Designing a minibinder against an HTH hxlR-type domain-containing protein

The target was an HTH hxlR-type domain-containing protein from Candidatus Bathyarchaeota.

Target sequence: MTPKELKEDLKNLEDNFNFIFQKWSLEILYTLLLKNTAGFGDIKKILEVNSRTLSDKLKMLAKHNYITRKVDSGPPLRVEYSLTRKGKDTVLLALPLLYYSTSV

Starting binder sequence: GYKELAREFQRLKRELRRLARDMGDIVDENLEKNGGKNVDIEELAEKSKPIAEELIKVIEELQEVIKELKEALAQ

Predicted structure:
Amino acid sequence: MTPKELKEDLKNLEDNFNFIFQKWSLEILYTLLLKNTAGFGDIKKILEVNSRTLSDKLKMLAKHNYITRKVDSGPPLRVEYSLTRKGKDTVLLALPLLYYSTSV
Amino acid sequence: GYKELAREFQRLKRELRRLARDMGDIVDENLEKNGGKNVDIEELAEKSKPIAEELIKVIEELQEVIKELKEALAQ
């Protein structure tokens, strides 16, 4: 690993860290962890979040490679979200810390 | 040196991935016991405690290694 590659890894780590602790990020990932795949309406109902906020967060999570968005163009048109490997690992690592902090 | 620190950084990232897998196994087992739709939060919290303890140690090591790498790369 070159010094340049290492600097990029460190910057990417810092950028992803700051993003994932914004509101709704982990809550969406946790919802998808339990449901494996879910549509927009399912996520909105479960989290009781308004449509614009959810749409913006889903777009940002996809942009940062935490989730994938799949469009099934059959009738009716369906959009489903699921975790990437990065998204799954992220929420799985957050859970033990959250559970630990509530039980000590 | 720099090269030893870079190897330690990669080793700690591998440890994080192992801990994610271990937590995933705990979640999968919990869901299976409860019909695939619900989780037993109390059991998840109890079983995740050893993972959280090890994760905290890995995070502390990462913070130190990252600090030293940033200092080495700045020189």

All structures and all effects on binding described here were computed, not measured.

Step 1. The binder received F9→Y in helix 1 and A52→V in helix 2, and predicted affinity was far lower. F9 had packed against target L6 and L10, and A52 against target P96 and Y100. Both swaps added bulk at existing contacts, but the variant could not be placed reliably, so neither could be singled out. The starting design remained the running best.

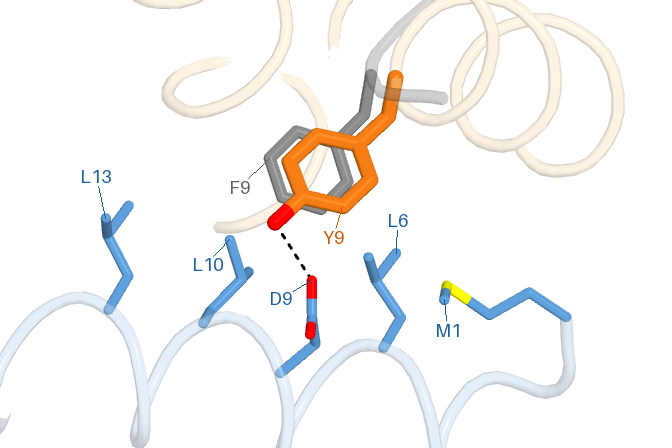
F9→Y beside target L6, D9, L10 and L13, with the old side chain in gray, the new one in orange and target residues in blue. Dashes in these pictures mark polar contacts in a single prediction; the text follows the consensus of the predictions, so the two can differ.

Step 2. With K13→M in helix 1 and K70→R in helix 2, the binder was predicted to bind much worse. The two lysines had formed salt bridges with target D9 and E14, respectively. Methionine removed one charge, while arginine kept the other in a different shape. No dependable complex emerged to show which mattered, and both swaps were dropped.

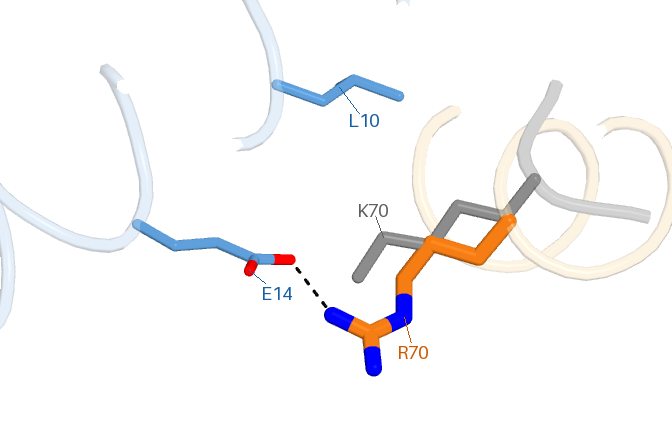
K70→R with target L10 and E14.

Step 3. Four swaps in helix 2, S48→G, L55→Y, I66→W and K70→H, were together predicted to be very harmful. Binder S48 had rested on target P96, L55 on L93 and L97, and I66 on L10, while K70 had paired with E14. Large rings may have crowded these sites, and histidine is a poor substitute for a full positive charge. The binding mode was too uncertain to check either idea.

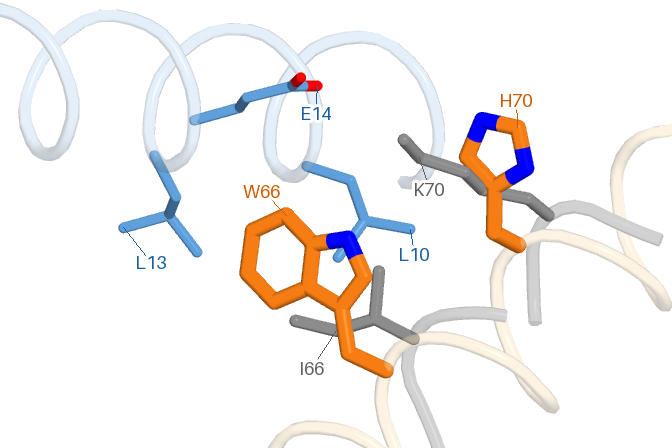
I66→W and K70→H near target L10, L13 and E14.

Step 4. The single swap L44→I, in helix 2, lowered predicted affinity. Both side chains packed against target Y99, so the contacts did not explain the loss. Isoleucine branches closer to the backbone and may have suited the helix or the ring less well. Leucine stayed.

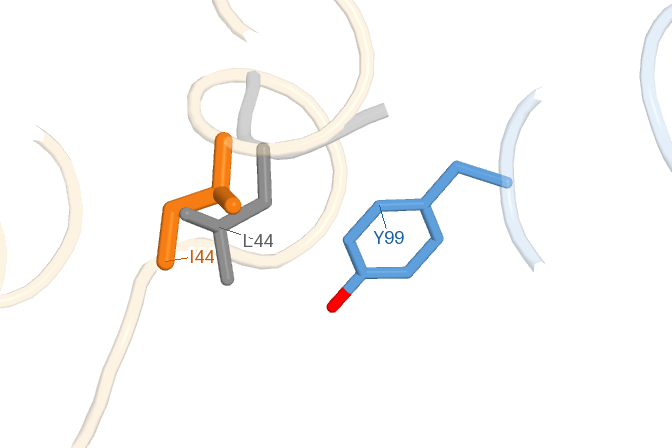
L44→I beside target Y99.

Step 5. R17→F and V27→Y in helix 1, with A45→R and L73→V in helix 2, were expected to reduce affinity greatly. Binder R17 had lain near the like charge of target R85, and V27 had grazed target L33, L92 and L95. A45 had packed on target Y99, and L73 on P3, L6 and K7. Any relief of repulsion may have been outweighed by the changes in size, though no trustworthy model of the complex was obtained.

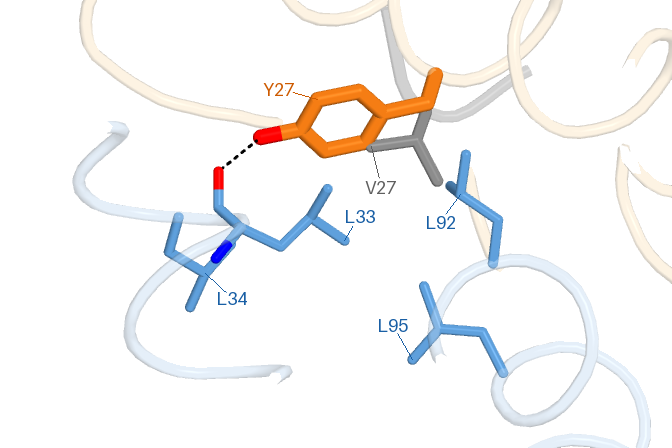
V27→Y among target L33, L34, L92 and L95.

Step 6. The swaps were A20→G in helix 1, V39→T in the loop, and K49→R and A52→L in helix 2. The modelled interface deteriorated sharply, leaving no reliable placement. Binder A20 had packed on target D89 and L93, V39 had only brushed Y30 and L34, and K49 had lacked a steady partner. As in step 1, binder A52 was enlarged, hinting at little room beside target P96 and Y100, although that change was never isolated.

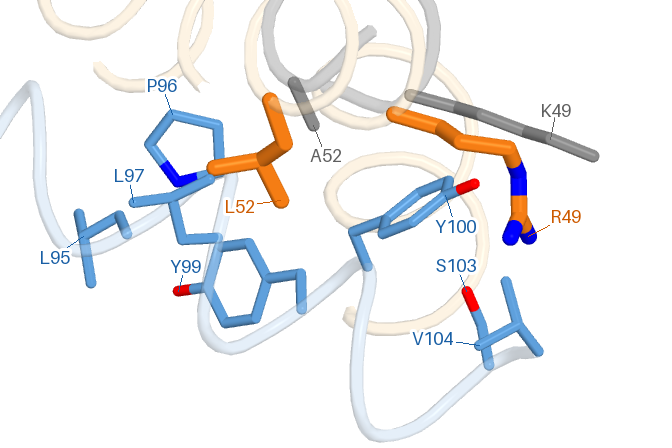
A52→L and K49→R near target P96, Y99, Y100 and S103, with the variant laid onto the earlier design's pose.

Step 7. A variant carrying Y2→W, F9→Y and M23→Q in helix 1 and K49→P in helix 2 was predicted to bind worse. Binder Y9 gained a hydrogen bond to target D9, but W2 kept only P3, losing L6 and a hydrogen bond to the M1 backbone. Binder Q23 retained target L92 and P96 but lost L95 and Y99. Proline 49 made no steady contact. A polar group on a hydrophobic patch and a proline within a helix were both plausible costs.

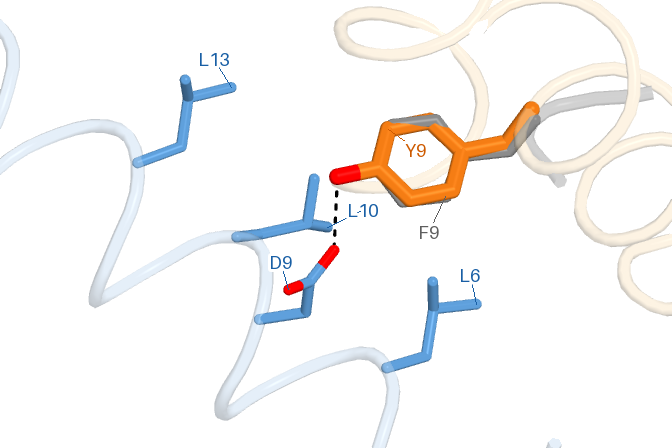
F9→Y with target L6, D9, L10 and L13.

Step 8. Predicted affinity fell steeply with A20→K in helix 1 and I51→R in helix 2. Binder A20 had sat against target D89 and L93, and I51 against P96. Long, charged side chains are costly to bury and may not have fitted, but the complex was too poorly defined to tell. The starting design was still the running best.

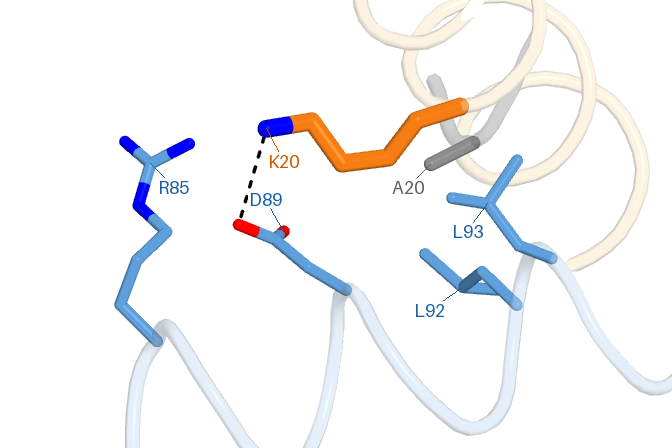
A20→K near target R85, D89, L92 and L93.

Step 9. G24→E in helix 1 and K37→D in the loop were jointly expected to enhance affinity. Glycine had scarcely reached target L92, whereas glutamate packed on K88 and L92 and formed salt bridges with R85 and K88. Binder position 37 went from no steady contact to a light touch on target L34. The new charge pairs offered the likelier explanation, though the swaps were not separated. Both entered the running best.

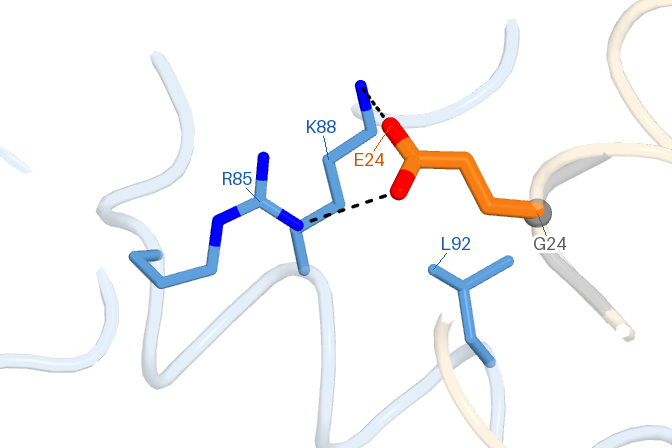
G24→E with target R85, K88 and L92.

Step 10. I41→D, in helix 2, was predicted to be helpful. Isoleucine had made only glancing contact with target Y99, while aspartate formed a hydrogen bond to it. Elsewhere, binder F9 gained packing on target D9, and binder Y2 lost a hydrogen bond to the backbone of target T2. A carboxylate is a good partner for a tyrosine hydroxyl, which probably accounted for the gain. The swap was carried forward.

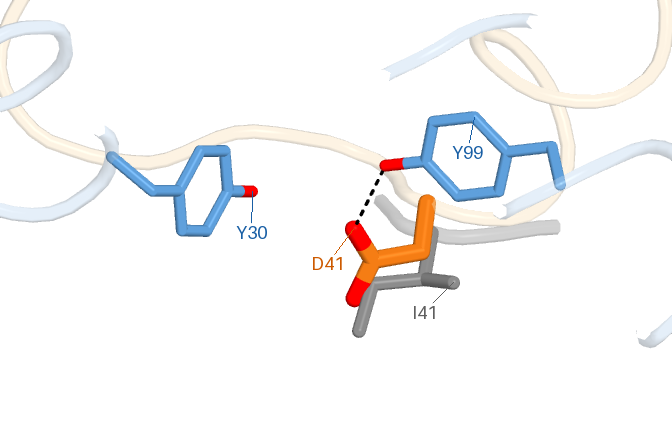
I41→D with target Y30 and Y99.

Step 11. When M23→V and E24→S in helix 1 were combined with E53→T and L69→M in helix 2, predicted affinity was much lower. Binder V23 no longer reached target L95, and S24 lost the salt bridges to R85 and K88. Binder T53 gave up a faint contact with target Y100, while M69 kept L6 and L10. The losses in helix 1 seemed the likeliest causes, and new packing of binder I59 on target L97 did not compensate.

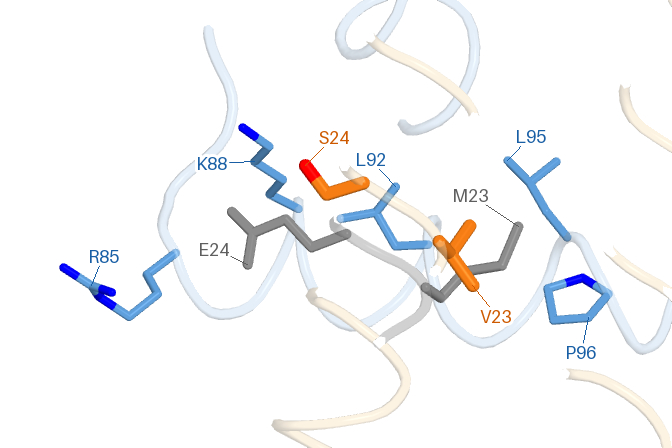
M23→V and E24→S near target R85, K88, L92, L95 and P96.

Step 12. K13→Y in helix 1 and L55→Y in helix 2 made the modelled interface deteriorate markedly. Binder Y13 traded the salt bridge to target D9 for packing on D9 and L13. Binder Y55 still met target L93 and L97, but binder L16 lost L93 and L69 lost L10, suggesting that the rings had disturbed the fit. A salt bridge appeared between binder D37 and target K35, yet the running best was unchanged.

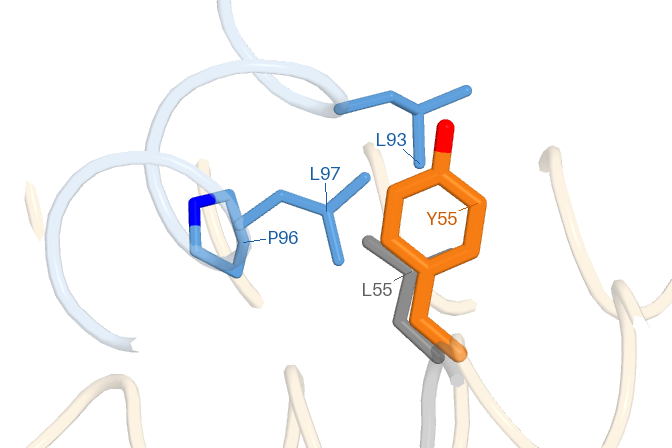
L55→Y with target L93, P96 and L97.

Step 13. The loop swap V39→I, together with L44→I, S48→V and L69→G in helix 2, was predicted to be harmful. Binder I39 packed on target L34 and V48 reached Y99 as well as P96, but I44 lost Y99 and G69 kept only a trace of contact with L10. The links from binder K13 to target D9, D41 to Y99 and A52 to Y100 also disappeared, and binder E24 neared the like charge of target D89. The damage appeared widely spread, and nothing was kept.

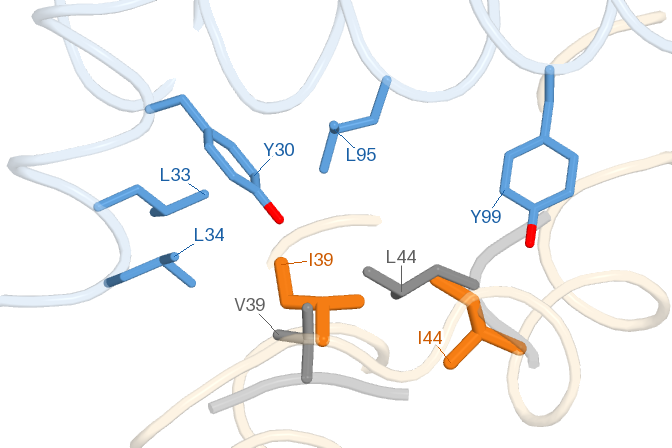
V39→I and L44→I near target Y30, L33, L34, L95 and Y99.

Step 14. Q10→F, in helix 1, left predicted affinity about the same. Both residues packed on target M1. The ring found no additional partner, and this contact at the end of the target chain seemed to tolerate either chemistry. The running best kept glutamine.

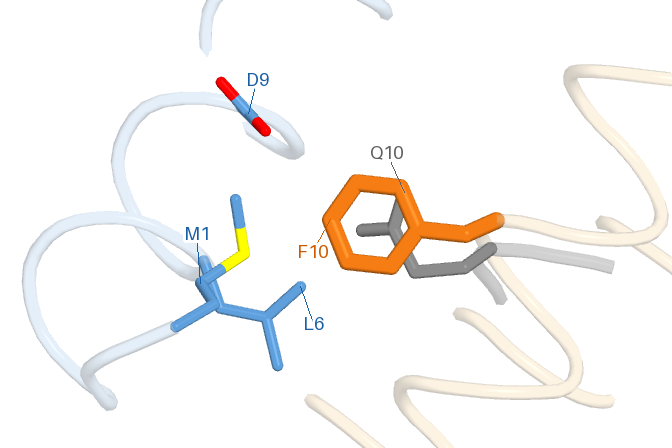
Q10→F near target M1, L6 and D9.

Step 15. With M23→L alone, in helix 1, the binder was predicted to bind far worse. Leucine kept target L92 and P96 but exchanged L95 for L93, while binder L16 lost L93 and I51 lost P96. Glutamine and valine had also failed to reach L95. Methionine's long, flexible, unbranched side chain apparently fitted in a way that hydrophobicity alone could not reproduce, and it was retained.

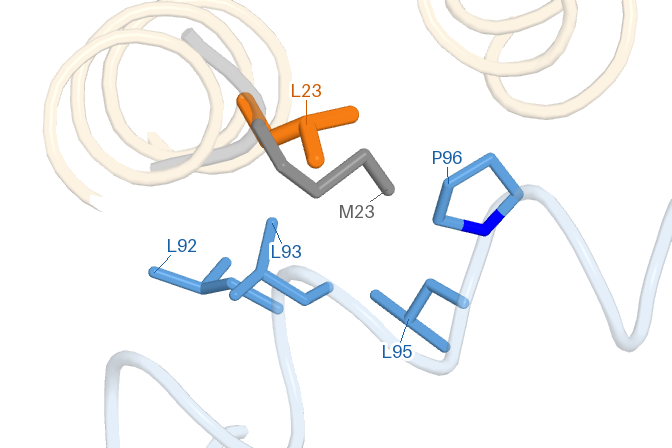
M23→L among target L92, L93, L95 and P96.

Step 16. S48→L, in helix 2, was expected to reduce affinity substantially. Serine had packed on target P96, whereas leucine lay against Y99. Binder D41 and L44 both lost their hold on that tyrosine, although binder I59 gained target L97. The larger side chain seemed to displace useful neighbours, as valine may have done in step 13, so serine stayed.

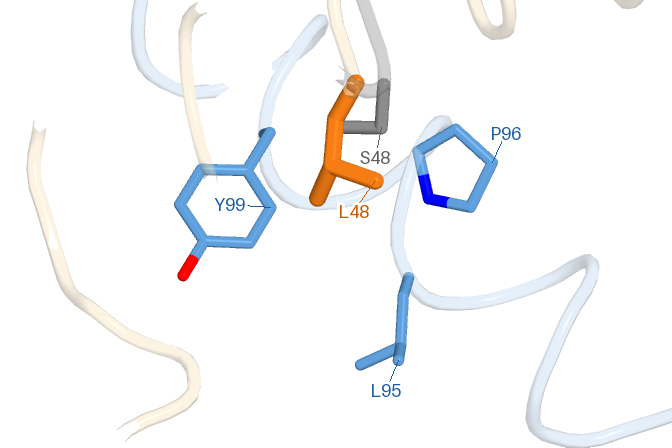
S48→L with target L95, P96 and Y99.

Step 17. L55→I, in helix 2, was predicted to be harmless but brought no clear gain. Isoleucine kept target L93 and L97 and added P96, while binder L69 lost target L10. The site seemed to accept either aliphatic shape, and the running best kept leucine.

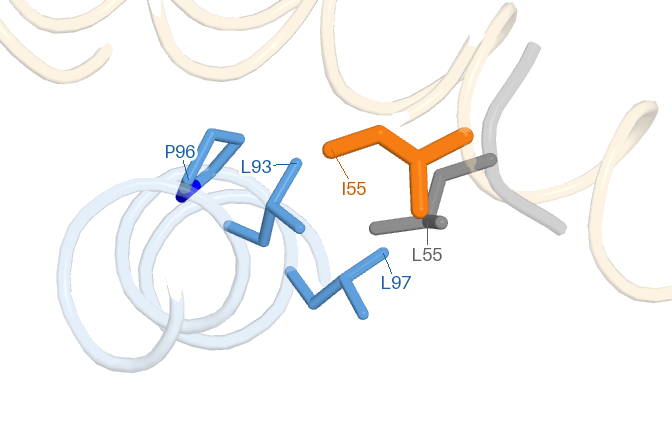
L55→I with target L93, P96 and L97.

Step 18. Y2→W, F9→Y and L31→M in helix 1 were combined with K49→R in helix 2, and the modelled interface improved. Binder W2 kept target P3 and L6, and M31 kept L34. Binder Y9 lost target L13 but hydrogen-bonded to D9, and R49 added a hydrogen bond to S103 while still packing on Y100. Binder D37 paired with target K35, and binder L69 lost target L10. The polar links may have supplied the gain, but no swap was isolated, and three of the four had appeared in poorer variants with other companions. All four joined the running best.

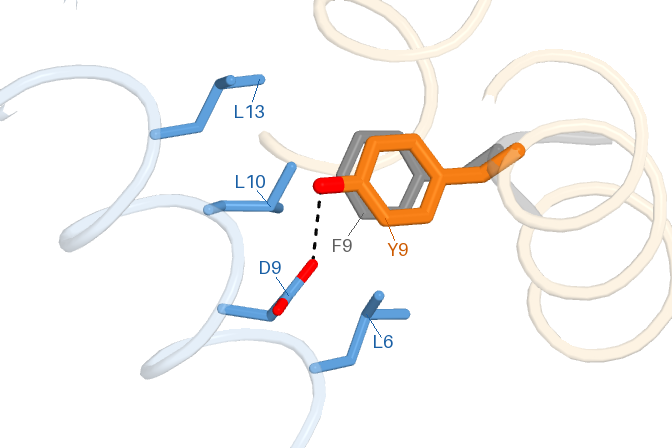
F9→Y beside target L6, D9, L10 and L13.

The overall best design came from step 18 and carried Y2→W, F9→Y, G24→E, L31→M, K37→D, I41→D and K49→R. It was predicted to bind far better than the start, with a confidently modelled interface.

Final binder sequence: GWKELAREYQRLKRELRRLARDMEDIVDENMEKNGGDNVDDEELAEKSRPIAEELIKVIEELQEVIKELKEALAQ

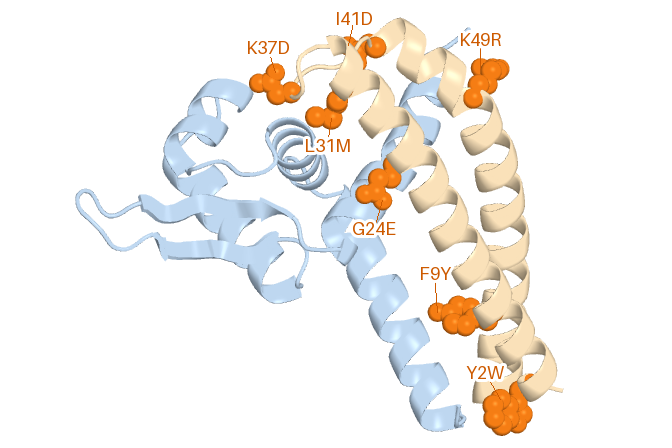
The whole final complex, with the target in pale blue, the binder in pale orange and the side chains that differ from the start as orange spheres.

The predictions favored a binder that covered two largely hydrophobic surfaces with closely fitting side chains. Target L92 to Y100 called for methionine at binder position 23, leucine at 44, leucine or isoleucine at 55, and aliphatic support from L16, I51 and I56. Small residues were favored at binder 48 and, less certainly, at 20 and 52. Target P3, L6 and L10 were covered by aromatic residues at binder 2 and 9 and aliphatic ones at 66, 69 and 73.

Around these surfaces, the predictions favored matched polar partners: binder E24 for target R85 and K88, and binder D41 for target Y99, the only gain traced to a single swap. The best model also paired binder K13 and Y9 with target D9, K70 with E14, D37 with K35, and R49 with S103. The clearest changes to avoid were M23→L, S48→L and, to a lesser degree, L44→I. Combined swaps also argued, more tentatively, against removing salt bridges or putting large rings or charges into tightly packed sites.